# Fitting a nanobody to the protein component of ribonuclease P

The site on this Bacteroidota ribonuclease P protein poses a mixed chemical problem. Lysines and arginines, which are costly to strip of water, lie alongside greasy side chains and exposed backbone. A binder has to cover the nonpolar surface while leaving the polar groups with partners.

The target sequence is: MKFDLKKSERIHHRDEIQMLFTKGKTFVDFPFRVIYLSVPKETEAVKIAVSIPKKKIKKAVDRNLLKRRTKEAYRLNKHSLKSAIAKQEFTLLIMFIFQSKEILPFMEIQDKINRILLRLEKLYGKTD

The starting nanobody is: QVQLQESGGGLVQAGGSLRLSCAASGSVSNIQFDGWYRQAPGKQRELLASILSNGNTDYADSVKDRFTISRDNAKNTVYLQINSLKPEDTAVYYCNSIYLDSSGGLEDYWGQGTQVTVSS

Structure prediction before any mutation:
């Protein structure tokens, strides 16, 4: 089982990010705001973006640390969701937006990311 | 370059209602998301409600039956209708907006807050 996070698994383009806001759905599991959207099937079952807005986390080094911790948490916990979505005729786009002013430790971030991924799996995992 | 101004707070009797407003000015065309939070003395700030630019909403379980978020795009104003108010709803209420810049980055903006006080 690979725990890498390929460039193809990441959302890079502003237009994809804009589409999440204009067509997607949202929920919150603090400190994360989650925006998600199903799109026509691509090679990857799931693609993610991580955003750490700079008004609350002002230092770039801290934003980069939180972004790395969030991507790491996803990378280690993504496989169940990816398997569930791979059975479907769509690709799932997920954006994680960090909305705390605190620099949270990895284990806390991982717990929250895992809960978010399980919630998304339940939303899509029983649909035919 | 977004400024947020809350209004509509005040003193209200238990069981009453208020409508809070958050008017946005500046570079408002790239606001993608708005939310309402509150913070009572000695407590952490909590999310109450959020709305995407497409109108999709989400609510905290503690308030979902009593609070309604809405947006008037012509006025660049987000509202929080807060009904059946209880003394435990006493807090400073804050609005928040998420701005999408040209590079795909996100910036958050916050208002200064408006006090809501609920008397029994």
């Amino acid at each position: 089982m690979k725990f890498d996070l390929k460039k193809s698994e990441r959302i890079h383009h502003r237009d994809e990010i804009q589409m999440l806001f204009t067509k997607g759905k949202t929920f919150v599991d603090f400190p994360f705001r989650v925006i998600y959207l199903s799109v026509p099937k691509e090679t990857e079952a799931v693609k993610i973006a991580v955003s750490i807005p700079k008004k609350k986390i002002k230092k770039a080094v801290d934003r980069n640390l939180l972004k790395r911790r969030t991507k790491e948490a996803y990378r280690l916990n993504k496989h169940s969701l990816k398997s569930a979505i791979a059975k479907q005729e769509f690709t799932l786009l997920i954006m994680f937006i960090f909305q705390s002013k605190e620099i949270l430790p990895f284990m806390e971030i991982q717990d929250k990311i895992n809960r978010i991924l399980l919630r998304l799996e339940k939303l899509y995992g029983k649909t035919d | 370059q977004v400024q947020l101004q809350e209004s509509g707070g005040g003193l209200v009797q238990a069981g009453g209602s208020l409508r809070l407003s958050c008017a946005a000015s500046g570079s408002v065309s790239n606001i993608q998301f708005d939310g309402w939070y509150r913070q009572a003395p000695g407590k952490q700030r909590e999310l109450l409600a959020s709305i995407l630019s497409n109108g999709n909403t989400d609510y905290a379980d503690s308030v979902k039956d009593r609070f309604t978020i809405s947006r008037d795009n012509a006025k660049n104003t987000v509202y929080l209708q807060i009904n059946s108010l209880k003394p435990e709803d006493t807090a400073v209420y804050y609005c928040n907006s998420i701005y999408l810049d040209s590079s795909g980055g996100l910036e958050d903006y916050w208002g200064q807050g408006t006090q809501v006080t609920v008397s029994s």

All structures and binding outcomes here are computed, not measured. Residues are numbered sequentially along each chain, without an antibody numbering scheme. Every substitution is in the nanobody, and each trial is made on and compared with the reference, the best design so far.

## Trial 1: N30V and Y109I

N30 in CDR1 grazes target R14, and Y109 in CDR3 rests against target K55. Is this pair likely to improve, impair or maintain binding?

Result: Likely to impair it greatly. No reliable bound arrangement emerges. Both replacements are branched and lack a polar group, which may suit these charged neighbours poorly.

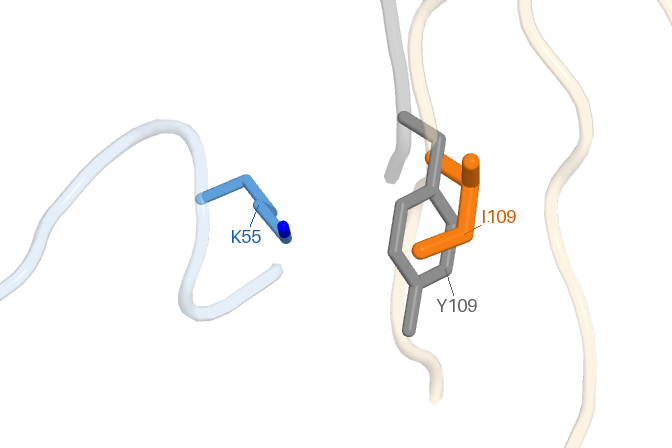
Y109I beside target K55, with the old side chain gray, the new one orange and target residues blue. Here and below, any dashes link polar atoms that lie close in one sampled model; the description keeps to bonds found in a majority of the models.

## Trial 2: S53T and L100F

S53 in CDR2 hydrogen-bonds to the backbone of target F21. L100 in CDR3 lies against target R14, I17 and Q18, its backbone bonding to R14. Are the substitutions predicted to be favourable or unfavourable?

Result: Strongly unfavourable. The complex cannot be placed with confidence. Both add bulk beside the same target helix, so crowding is plausible.

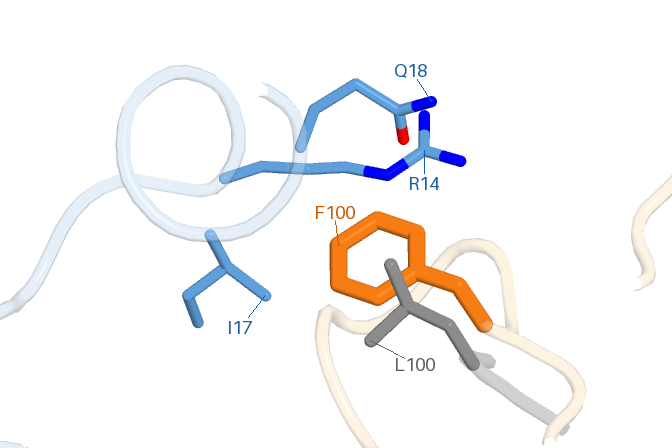
L100F with target R14, I17 and Q18.

## Trial 3: L100P and D108G

L100 again meets target R14, I17 and Q18. D108 in CDR3 touches target P53 and K55 and bonds to the K55 backbone. Should this help, hurt or be neutral?

Result: It is predicted to hurt badly, leaving no dependable pose. Proline restricts the backbone, while glycine loosens it and here removes an acid near lysines. Either could unsettle CDR3.

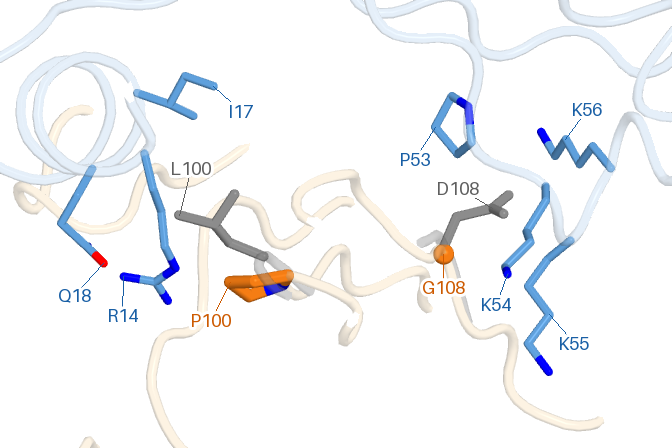
L100P and D108G laid onto the reference pose, near target R14, I17, Q18, P53 and K55.

## Trial 4: N56S and G105S

N56 in CDR2 leans on target K25 and bonds to the target T26 backbone. G105 in CDR3 has no lasting contact. Is the variant expected to bind more or less avidly?

Result: Less avidly, it seems. S56 only brushes target G24 and K25, and S105 finds no partner. The lost T26 bond could matter, but so could the loss of glycine's flexibility.

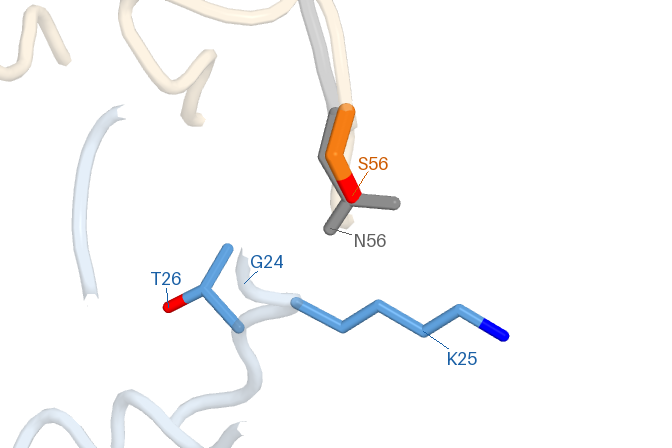
N56S with target G24, K25 and T26.

## Trial 5: N30Q, S102G and L106P

N30 and CDR3's S102 both skim target R14. L106 in CDR3 nestles against target F21, S51, M95 and I97. True or false: these changes would favour predicted binding?

Result: False; they would strongly disfavour it. The binding geometry becomes uncertain. Losing leucine from a hydrophobic patch is a natural suspect, though it is not tested alone.

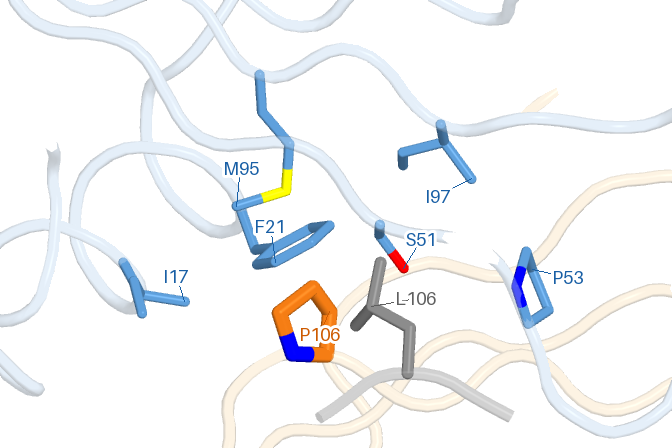
L106P with target F21, S51, M95 and I97.

## Trial 6: L100Y and S102R

L100 covers target R14, I17 and Q18, while S102 just reaches R14. Is binding likely to improve, suffer or hold?

Result: Likely to suffer severely, with no credible docking. Phenylalanine, proline and tyrosine at 100 all appear in much poorer variants. That suggests leucine fits this helix well, although each came with another substitution.

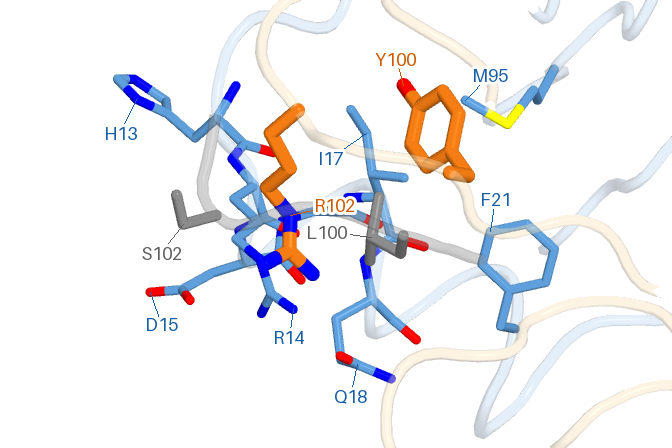
L100Y and S102R laid onto the reference pose, near target R14, I17 and Q18.

## Trial 7: L52Y and L106T

L52 in CDR2 contacts target F21, G24, K25, T26 and I35. L106 meets F21 too, along with S51, M95 and I97. Does the pair look favourable or unfavourable?

Result: Very unfavourable in the prediction, which settles on no trustworthy complex. Tyrosine may be too large for its spot, and threonine too short and polar to cover the patch.

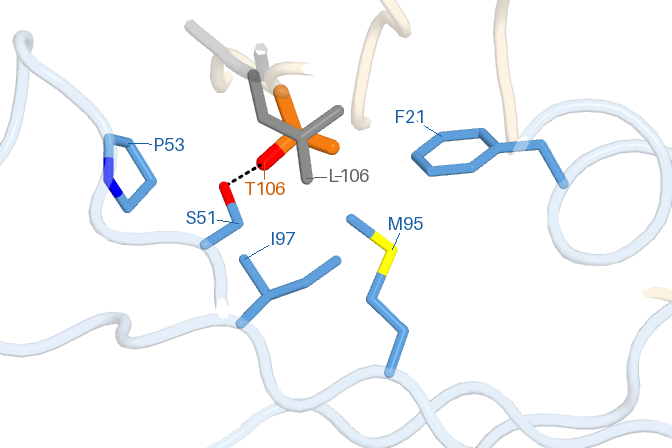
L106T with target F21, S51, M95 and I97.

## Trial 8: L52R and L106F

The same leucines flank target F21, with L52 also reaching target I35 and L106 reaching target M95 and I97. Will these replacements be predicted to help, hurt or do nothing?

Result: To hurt, by a wide margin. The nanobody's placement is unresolved. Arginine brings charge to a partly greasy spot near target K25, and phenylalanine, though hydrophobic, may be the wrong shape.

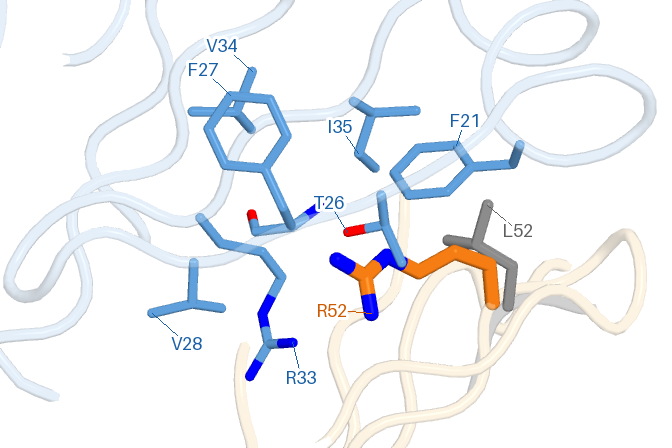
L52R laid onto the reference pose, near target F21, T26, R33 and I35.

## Trial 9: S53N and I98V

S53 bonds to the target F21 backbone, and I98 in CDR3 lightly touches target F21 and Q99. Should the variant bind more or less avidly?

Result: Apparently neither; predicted binding is about unchanged, and the reference stays. N53 rests against F21 without the bond, and V98 drifts out of contact. Binder D108 gains a backbone bond to target K55, while L106 loses target S51 and W110 loses target K56. These shifts may offset one another.

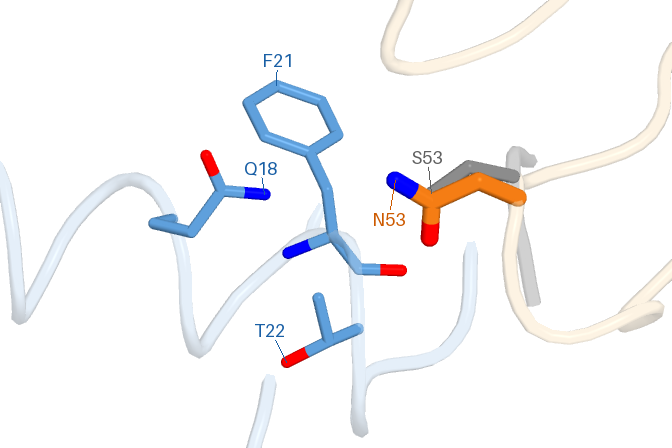
S53N with target Q18, F21 and T22.

## Trial 10: D101R, S102F and L106K

In CDR3, the D101 backbone bonds to target R14, S102 grazes it, and L106 covers target F21, S51, M95 and I97. True or false: the trio would favour modelled binding?

Result: False; it would disfavour it heavily, and no convincing pose remains. Added positive charge faces a basic target, and lysine probably suits the hydrophobic patch poorly. The individual costs are unknown.

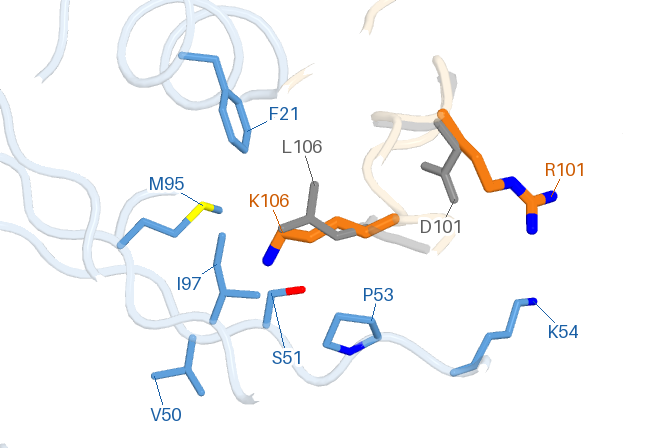
L106K and D101R laid onto the reference pose, near target F21, K54, M95 and I97.

## Trial 11: F33M, N56S and I98L

F33 in CDR1 presses against target F21, T26 and R33. N56 touches target K25 and bonds to the T26 backbone, and I98 skims target F21 and Q99. Is the set likely to improve, impair or maintain binding?

Result: Likely to improve it greatly, and this becomes the reference. M33 keeps the old contacts and adds target I35, while L98 settles against target I97. S56 retains the T26 bond this time, and binder W110 replaces Y109 against target K55.

Flexible methionine and a differently branched leucine may follow the hydrophobic surface better, though no substitution can claim the gain alone. N56S, also present in trial 4, is evidently tolerable in this company.

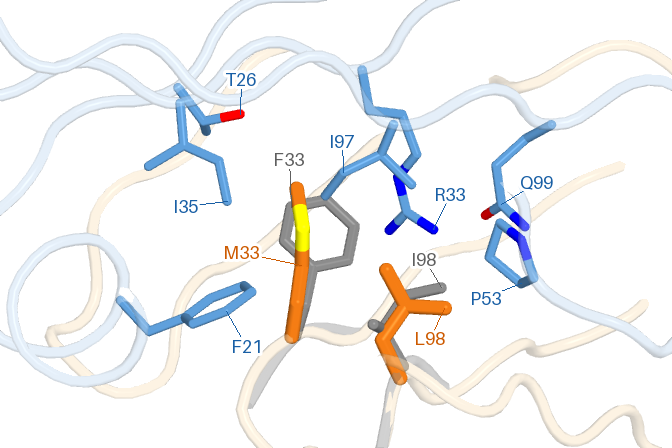
F33M and I98L with target F21, R33, I35 and I97.

## Trial 12: M33I and S56K

M33 contacts target F21, T26, R33 and I35, and S56 bonds to the T26 backbone. Is the forecast favourable or unfavourable?

Result: Sharply unfavourable for predicted binding. I33 keeps only F21 and I35, and K56 loses the bond and puts its positive charge beside target K25. CDR1 contacts also shift, with binder I31 taking over from Q32 at target Q18 and F21. Shorter reach and repulsion could both contribute.

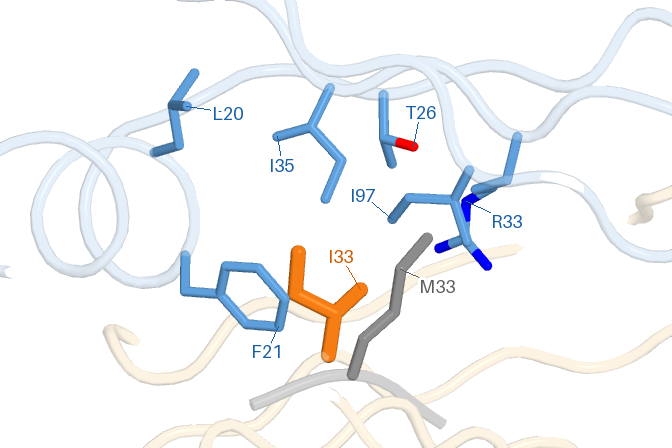
M33I with target F21, T26, R33 and I35.

## Trial 13: L52I and D101T

In the present reference, L52 touches target K25, T26 and I35, and the D101 backbone bonds to target R14. Helpful, harmful or neutral?

Result: Predicted to help, giving a new reference. I52 adds target F21, and T101 keeps the R14 bond, which needs no acidic side chain. Binder N54 and D108 gain bonds to target F21 and K55 respectively, while M33 and D58 lose touch with T26. Isoleucine may refine the fit without the bulk of tyrosine or arginine, though T101 could share the credit.

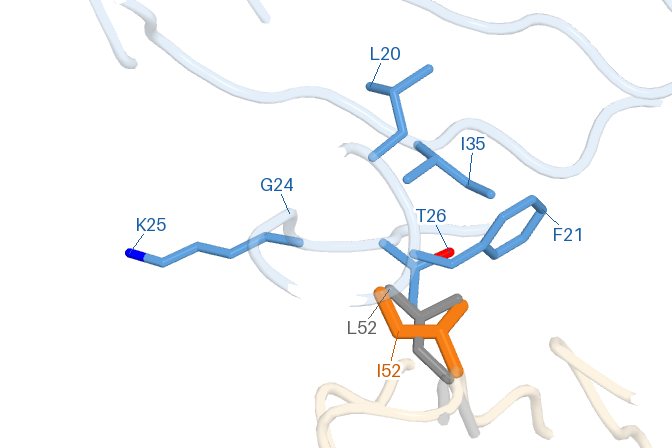
L52I with target F21, K25, T26 and I35.

## Trial 14: T57S and S102R

T57 in CDR2 sits at the fringe of target T26, and S102 at the fringe of target R14. Is the variant expected to bind more or less avidly?

Result: More avidly, it seems, and it becomes the reference. Both new residues remain peripheral and binder N54 loses a bond to target F21, so the contacts do not explain the gain. The tolerance of R102 here points toward L100Y as the trouble in trial 6.

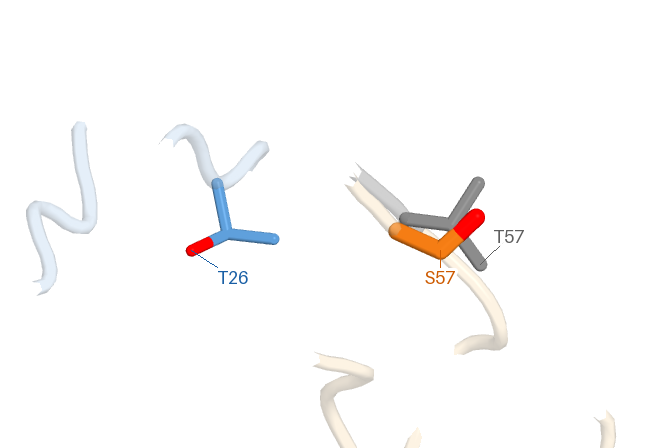
T57S with target T26.

## Trial 15: S56R and Y59W

S56 now lies against target K25 as well as bonding to the T26 backbone. Y59 in CDR2 brushes target V28. True or false: this pair would favour predicted binding?

Result: False; it would disfavour it, and the reference stands. R56 touches K25 but loses the T26 bond, while W59 stays marginal. Binder N30 also loses a bond to target R14, and N54 rearranges its bonding to target F21. As with lysine, a long cation at 56 seems a poor match beside K25.

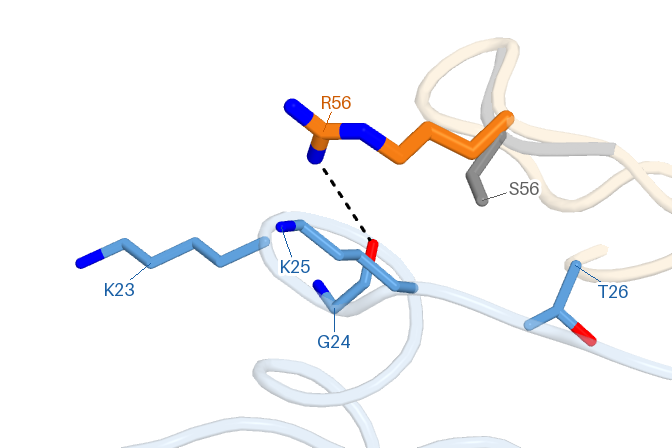
S56R with target K23, G24, K25 and T26.

## The final design

The best design comes from trial 14 and carries F33M, L52I, N56S, T57S, I98L, D101T and S102R. Its modelled interface is confident, and its predicted binding is far better than the start's.

The final sequence is: QVQLQESGGGLVQAGGSLRLSCAASGSVSNIQMDGWYRQAPGKQRELLASIISNGSSDYADSVKDRFTISRDNAKNTVYLQINSLKPEDTAVYYCNSLYLTRSGGLEDYWGQGTQVTVSS

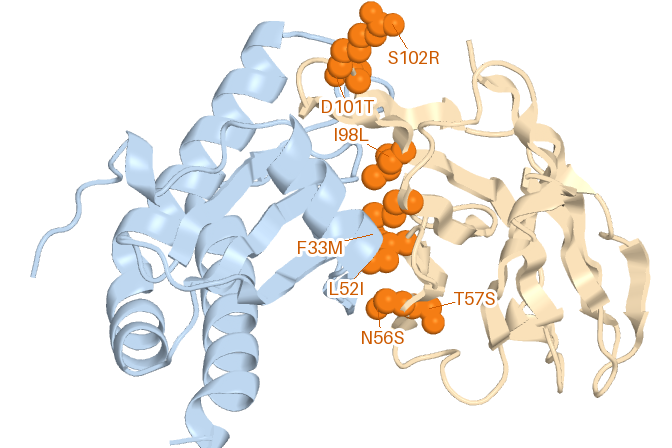
The whole final complex, with the target pale blue, the binder pale orange and side chains that differ from the start as orange spheres.

## What this target wants

The predictions favour aliphatic side chains over the target's F21, I35, M95 and I97: methionine at binder position 33, isoleucine at 52, and leucine at 98 and 106. Leucine at 100 covers the helix at target R14, I17 and Q18.

Around that core, they favour compact polar residues. Binder S53, N54, S56 and D58 bond to target backbone between F21 and V28, while S50 and N96 meet target R33. Binder D108 and W110 engage the loop around target K55, and the backbone of 100 and 101 holds target R14.

The predictions argue against aromatics at 52, 100 or 106, proline at 100 or 106, and polar residues at 106, although all were tried only in combination. Positive charge fares poorly at 52, 56, 101 and 106, yet is accepted at peripheral 102. On this basic target, where a charge sits appears to matter more than its mere presence.